# Substitutions in a minibinder against a Chloroflexota specificity protein

The target was a type I restriction modification DNA specificity domain-containing protein from Chloroflexota, possibly a single domain of it.

Target sequence: MSFPRYPAYKDAGVAWLGAVPEHWAFKPIKHLVSCNDEVLPETTSPDTEFRYIEISDVDETQGITNTQSVVFRDAPSRARRVVRSEDIIISTVRTYLKAIARVQPILDGAVASTGFAVLRPRSEVNGPFLAYAMRTPHFLDRVVAHSVGISYPAINASDLIGLNLPLPPLAEQRAIAAFLDAATARSDTL

Starting binder: MTITQRELIEIARQAQEKGIDLLEFLMQNPGAIAQLSDDPDDEIVLSEEEAAVIREARRIISQ

The two are predicted to dock like this:
Amino acid sequence: MSFPRYPAYKDAGVAWLGAVPEHWAFKPIKHLVSCNDEVLPETTSPDTEFRYIEISDVDETQGITNTQSVVFRDAPSRARRVVRSEDIIISTVRTYLKAIARVQPILDGAVASTGFAVLRPRSEVNGPFLAYAMRTPHFLDRVVAHSVGISYPAINASDLIGLNLPLPPLAEQRAIAAFLDAATARSDTL
Amino acid sequence: MTITQRELIEIARQAQEKGIDLLEFLMQNPGAIAQLSDDPDDEIVLSEEEAAVIREARRIISQ
Repeated sequence: MSFPRYPAYKDAGVAWLGAVPEHWAFKPIKHLVSCNDEVLPETTSPDTEFRYIEISDVDETQGITNTQSVVFRDAPSRARRVVRSEDIIISTVRTYLKAIARVQPILDGAVASTGFAVLRPRSEVNGPFLAYAMRTPHFLDRVVAHSVGISYPAINASDLIGLNLPLPPLAEQRAIAAFLDAATARSDTL
Repeated sequence: MTITQRELIEIARQAQEKGIDLLEFLMQNPGAIAQLSDDPDDEIVLSEEEAAVIREARRIISQ
């Protein structure tokens, strides 16, 4: 089955995608998100309790699969990055794990390891669309390919958010995300 | 020549079974949205925002 075509196309700049409609944009992630916005200060009350998300709690397919309740005095030194509902967290260490997740509303205010970049979608992008785009195999392979180190491959946050994504107009992003939500609705996700 | 959201989902899942991610499939077939039915009698009820996107895609394609 062939689908209708737009009147004009342009090279996407990436081999796997070929050409995209001329009205699509191609933007670095740093224009779409703010990064690592909220950090627990060192002066946080030692009695402060929070749910902690470490790298091993996030799966490429299932997202955040576990959390640990911790008290600040006992928390690892890495337990510092505050997440909010609809943030995207992606591991910048051991990038072959492809640990990425969208933060569910129930986890609003949890704390992620500094091994994650915490990406907060700006209003000019549809957050669900962005999360789907960053979970694609081609994007995650680009993250791995831009990682440095043999035994402990890592990418710094500035290089991660410097990677480009194809970006339809916001209305098309919303429709695509709604379609993808429908296509994955057999998953019991909230 | 329209299709329902369910029919498009089935086509996309067949591509996924061959190793193409669902979003990658849509990016490779950007006009697919324009082929979706906007008939309220279809199994999957469209929001007004989704129907408006379908109509706009059709308008652009038919220029």

All structures and binding outcomes described here came from computation rather than experiment.

## 1. E50D

The E50D variant was predicted to bind about as well as the starting design, which remained the current lead. Binder E50, in helix 4, had only grazed target A178, and the shorter aspartate made no lasting contact. The binder shifted, losing contacts around target A183 and gaining others at M1 and F3, changes that may have offset each other.

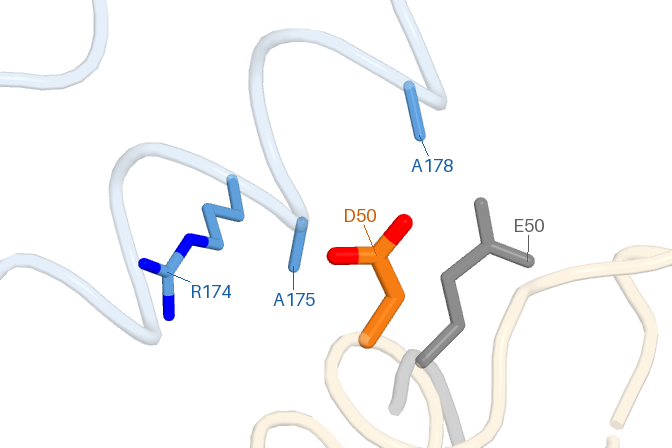
E50D near target R174, A175 and A178, with the old side chain in gray, the new in orange and target residues in blue. The close-ups each come from a single predicted structure, whose polar contacts are dashed; the text follows the consensus of the predictions, so the two can differ.

## 2. I9S and F25I

Together, I9S and F25I sharply lowered predicted affinity, and no reliable complex was obtained. Binder I9, in helix 1, had rested against target F179, A182 and A183, while F25, in helix 2, met target F3. Small, polar serine probably suited that nonpolar patch poorly, although the effects of the two substitutions could not be separated.

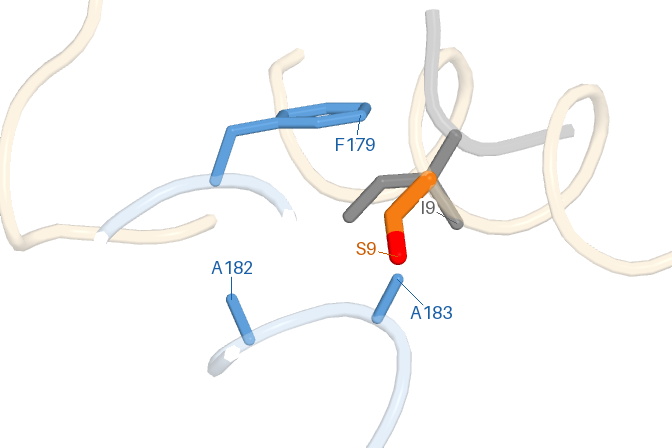
I9S with target F179, A182 and A183.

## 3. M27P

The M27P variant's modelled engagement with the target faded greatly, leaving its placement uncertain. Binder M27 had reached from helix 2 to target W24, F129 and P166. Proline lacks both that reach and the backbone amide hydrogen a helix needs, so it may have damaged packing and fold alike.

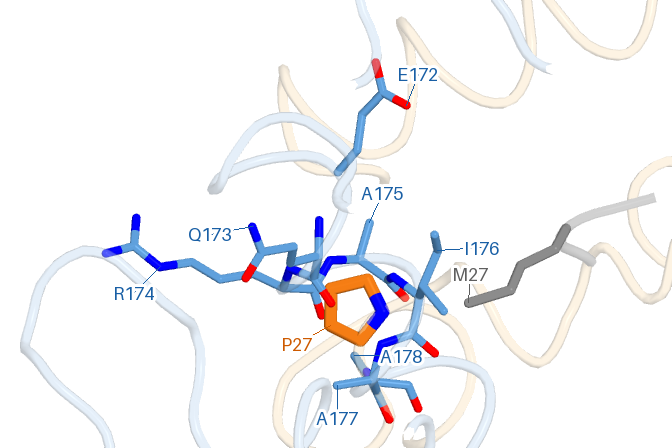
M27P, laid onto the earlier design's pose, with target residues E172 to A178.

## 4. L22Q

For predicted binding, L22Q was highly beneficial, and this variant became the current lead. In helix 2, leucine had contacted target L180, whereas glutamine hydrogen-bonded to the backbone of target A183. As the binder repositioned, its R13 lost a hydrogen bond to that same backbone, its L26 left target L180, and its I33 met target W24. A long polar side chain seemed to suit this end of the target helix, though the new orientation may also have contributed.

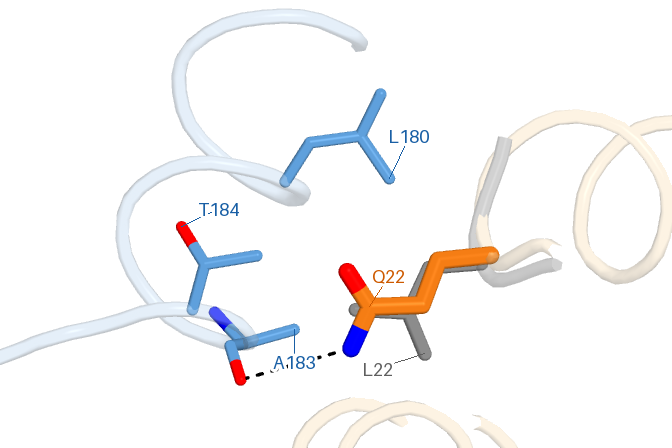
L22Q with target L180, A183 and T184.

## 5. L23N and Q28M

With L23N and Q28M, both in helix 2, the binder was expected to bind far worse, and it could not be placed reliably. Binder L23 had nestled among target F129, Y132, A133, T136 and L180, a largely hydrophobic site ill suited to asparagine. Methionine could not reproduce the side-chain hydrogen bonding of Q28, which had engaged the backbone of target W16. Either substitution could have been responsible.

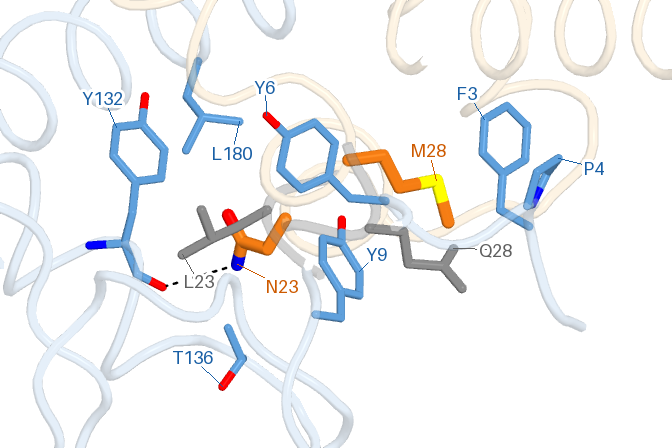
L23N and Q28M with target residues including F3, Y132, T136 and L180.

## 6. D21N

The D21N variant was a stronger predicted binder and replaced the current lead, retaining L22Q. In the loop before helix 2, asparagine lay against target T136 and P137 just as aspartate had, while binder Q28 lost its hydrogen bond to target W16. These contacts did not explain the gain, but a neutral amide may have been less costly to shield from water than a charge.

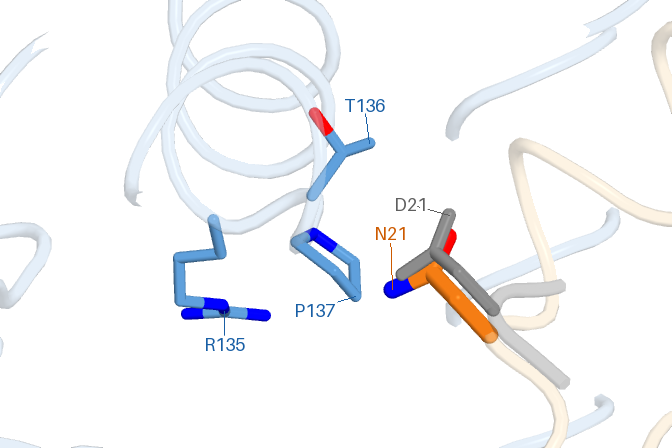
D21N with target R135, T136 and P137.

## 7. I9A

On its own, I9A greatly lowered predicted affinity and left no dependable binding arrangement. Alanine removed most of the side chain that had covered target F179, A182 and A183. Since it is nonpolar and favors helices, lost bulk was the likely cause, consistent with the earlier serine variant.

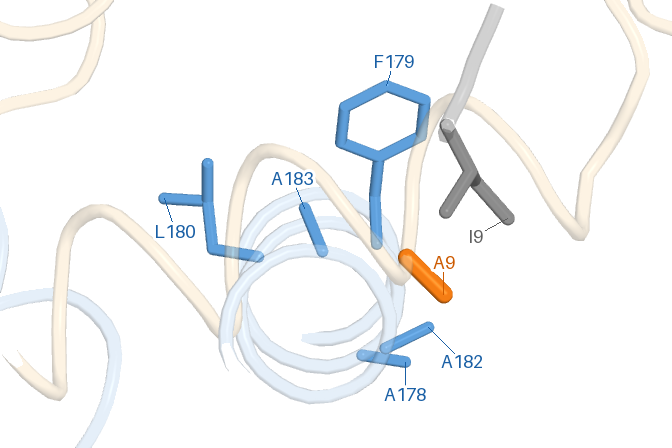
I9A, laid onto the earlier design's pose, with target A178, F179, L180, A182 and A183.

## 8. L26I

The L26I variant's computed engagement weakened markedly. In helix 2, leucine had touched target I176 and F179, but isoleucine kept only F179. Binder R13 also exchanged its contact with target A183 for a hydrogen bond to the A182 backbone. Branching nearer the main chain probably fitted this hydrophobic surface less well, despite the unchanged size.

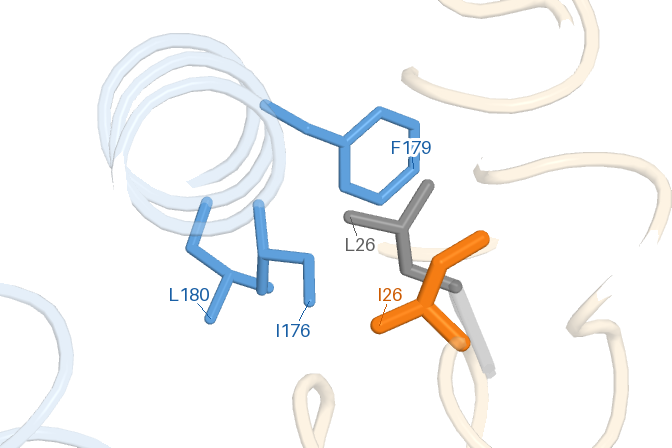
L26I with target I176, F179 and L180.

## 9. I60N

I60N was strongly detrimental to predicted binding. Neither side chain at this helix 4 position made a persistent contact with the target, so the interface offered no explanation. An effect on the binder's own fold was possible.

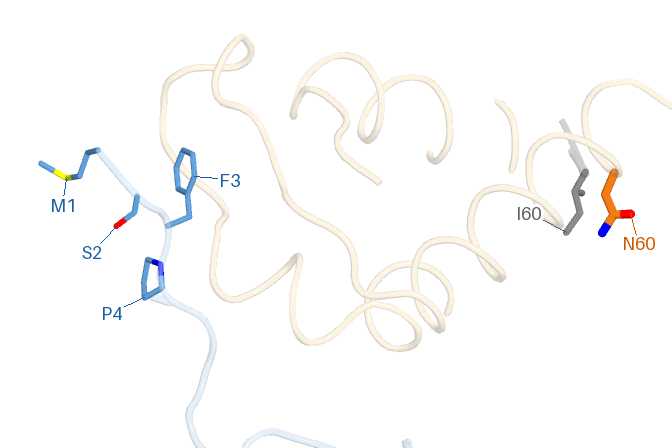
I60N with target M1, S2, F3 and P4.

## 10. L26V and Q28A

Carrying L26V and Q28A, the binder was predicted to bind much worse, with no trustworthy position on the target. Binder L26 had contacted target I176 and F179, and Q28 target F3. Valine branches like isoleucine and is shorter, so the L26I result made it a plausible cause, although Q28A could have contributed.

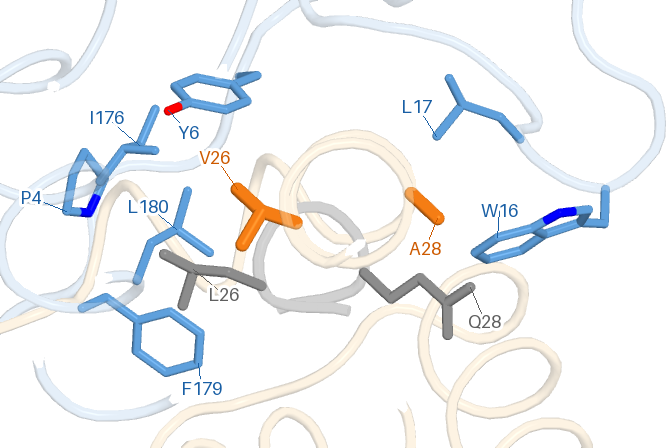
L26V and Q28A with target residues including W16, I176, F179 and L180.

## 11. Q28A and E50D

The variant combining Q28A and E50D was a weaker predicted binder than the current lead. Alanine only brushed target F3, which glutamine had rested against, and position 50 had no stable contact before or after. The reduced F3 contact may have mattered, but E50D had been neutral only in an earlier background and could not be excluded.

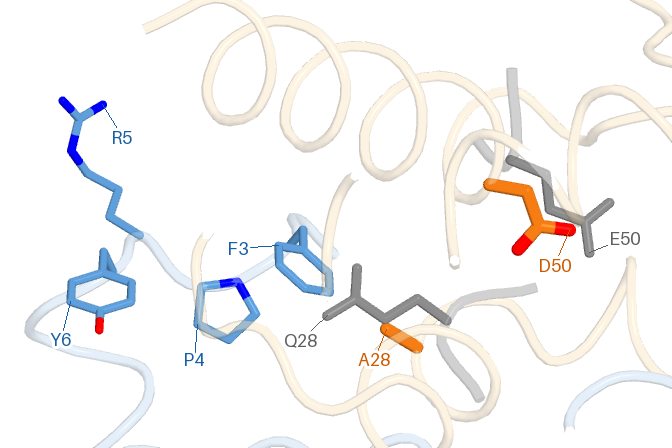
Q28A and E50D with target F3, P4, R5 and Y6.

## 12. L36V

L36V reduced predicted affinity substantially. In the loop after helix 3, valine kept leucine's contacts with target A175 and F179. However, binder L26 moved from target I176 to L180, and binder M27 gained target V20. The shorter side chain may have disturbed neighboring packing, and the loss of the L26 contact with I176 echoed L26I.

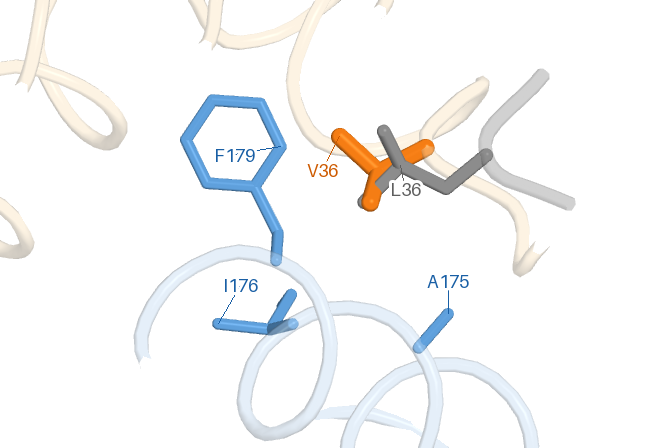
L36V with target A175, I176 and F179.

## 13. Q22N and P30S

With Q22N and P30S, modelled engagement declined. Asparagine lacked glutamine's hydrogen bond to the target A183 backbone, probably being too short, and merely skimmed L180, A183 and T184. In helix 3, serine gave up proline's contact with target P21 for a faint one with Y9. Either loss could have accounted for the decline.

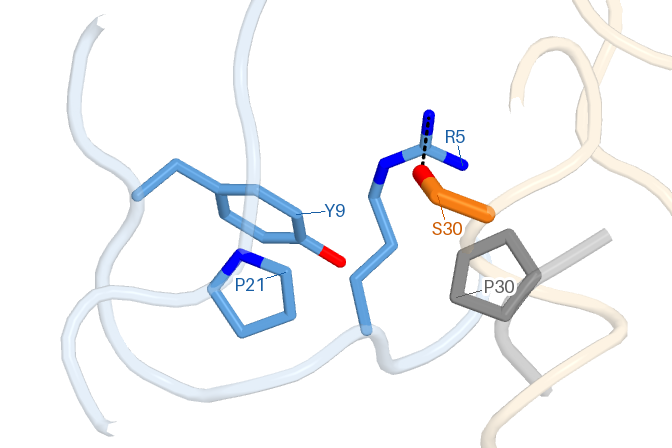
P30S with target R5, Y9 and P21.

## 14. A15L and Q28A

The pairing of A15L and Q28A benefited predicted binding and became the current lead, keeping L22Q and D21N. In helix 1, leucine lightly touched target W16, where alanine had made no sustained contact. Position 28 moved from target F3 to W16 as the binder shifted. Binder F25 also met W16, L23 regained target F129, and E24 hydrogen-bonded to target Y9, while I33 left target W24. Regrouping around the large tryptophan ring may have driven the gain. Q28A had appeared in weaker variants, however, and neither substitution was tested alone.

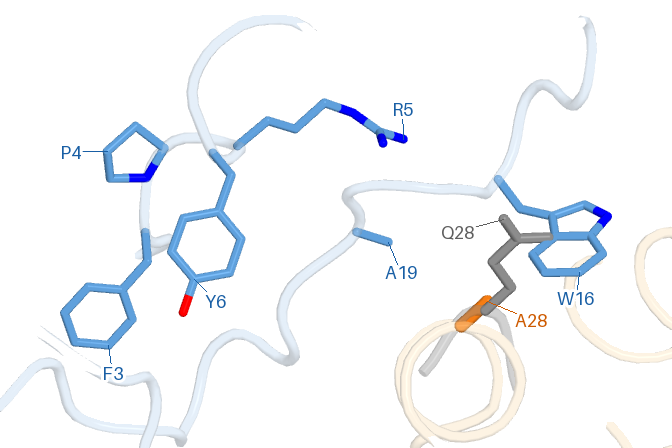
Q28A with target residues including F3, Y6, W16 and A19.

## 15. I33M

With I33M, the binder was expected to bind considerably worse. In helix 3, isoleucine had lain against target E172 and I176; methionine kept I176 but extended to P21 and W24. Binder E24 lost its hydrogen bond to target Y9, and M27 lost target V20 and P166. The longer side chain may have displaced these more useful interactions.

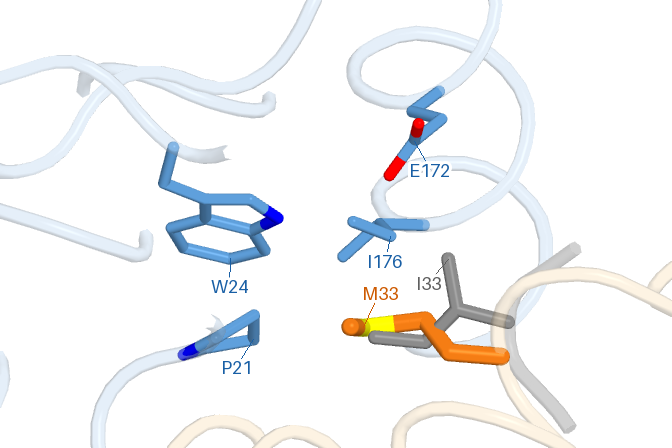
I33M with target P21, W24, E172 and I176.

## The final design and the target's preferences

The best design was variant 14, carrying A15L, D21N, L22Q and Q28A. It was predicted to bind far better than the starting design, through a confidently modelled interface.

Final binder: MTITQRELIEIARQLQEKGINQLEFLMANPGAIAQLSDDPDDEIVLSEEEAAVIREARRIISQ

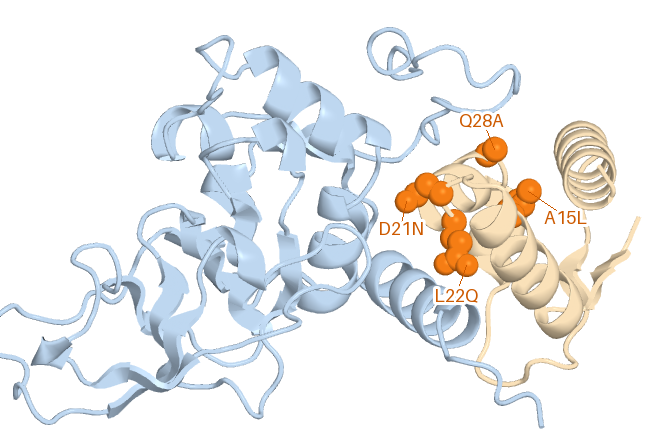
The final complex, with the target in pale blue, the binder in pale orange and side chains differing from the start as orange spheres.

The predictions favored precisely shaped hydrophobic side chains along the target helix bearing I176 and F179: isoleucine at binder positions 9 and 33, and leucine at 26 and 36. They also supported keeping binder L23 against target F129 and Y132, and M27 against W24 and P166, although these were tested only in a pair or with proline. Target W16 formed a further focus, surrounded by binder I20, F25, A28, V53 and E56, with L15 and A28 favored as a pair.

Among polar residues, the predictions favored neutral asparagine at binder position 21, beside target T136 and P137, and glutamine at 22, although its A183 hydrogen bond was not a steady feature of the final complex. Binder E24, never substituted, hydrogen-bonded to target Y9 and the H138 backbone. The predictions argued against small residues at binder position 9, isoleucine or valine at 26, proline at 27, methionine at 33, valine at 36 and asparagine at 60.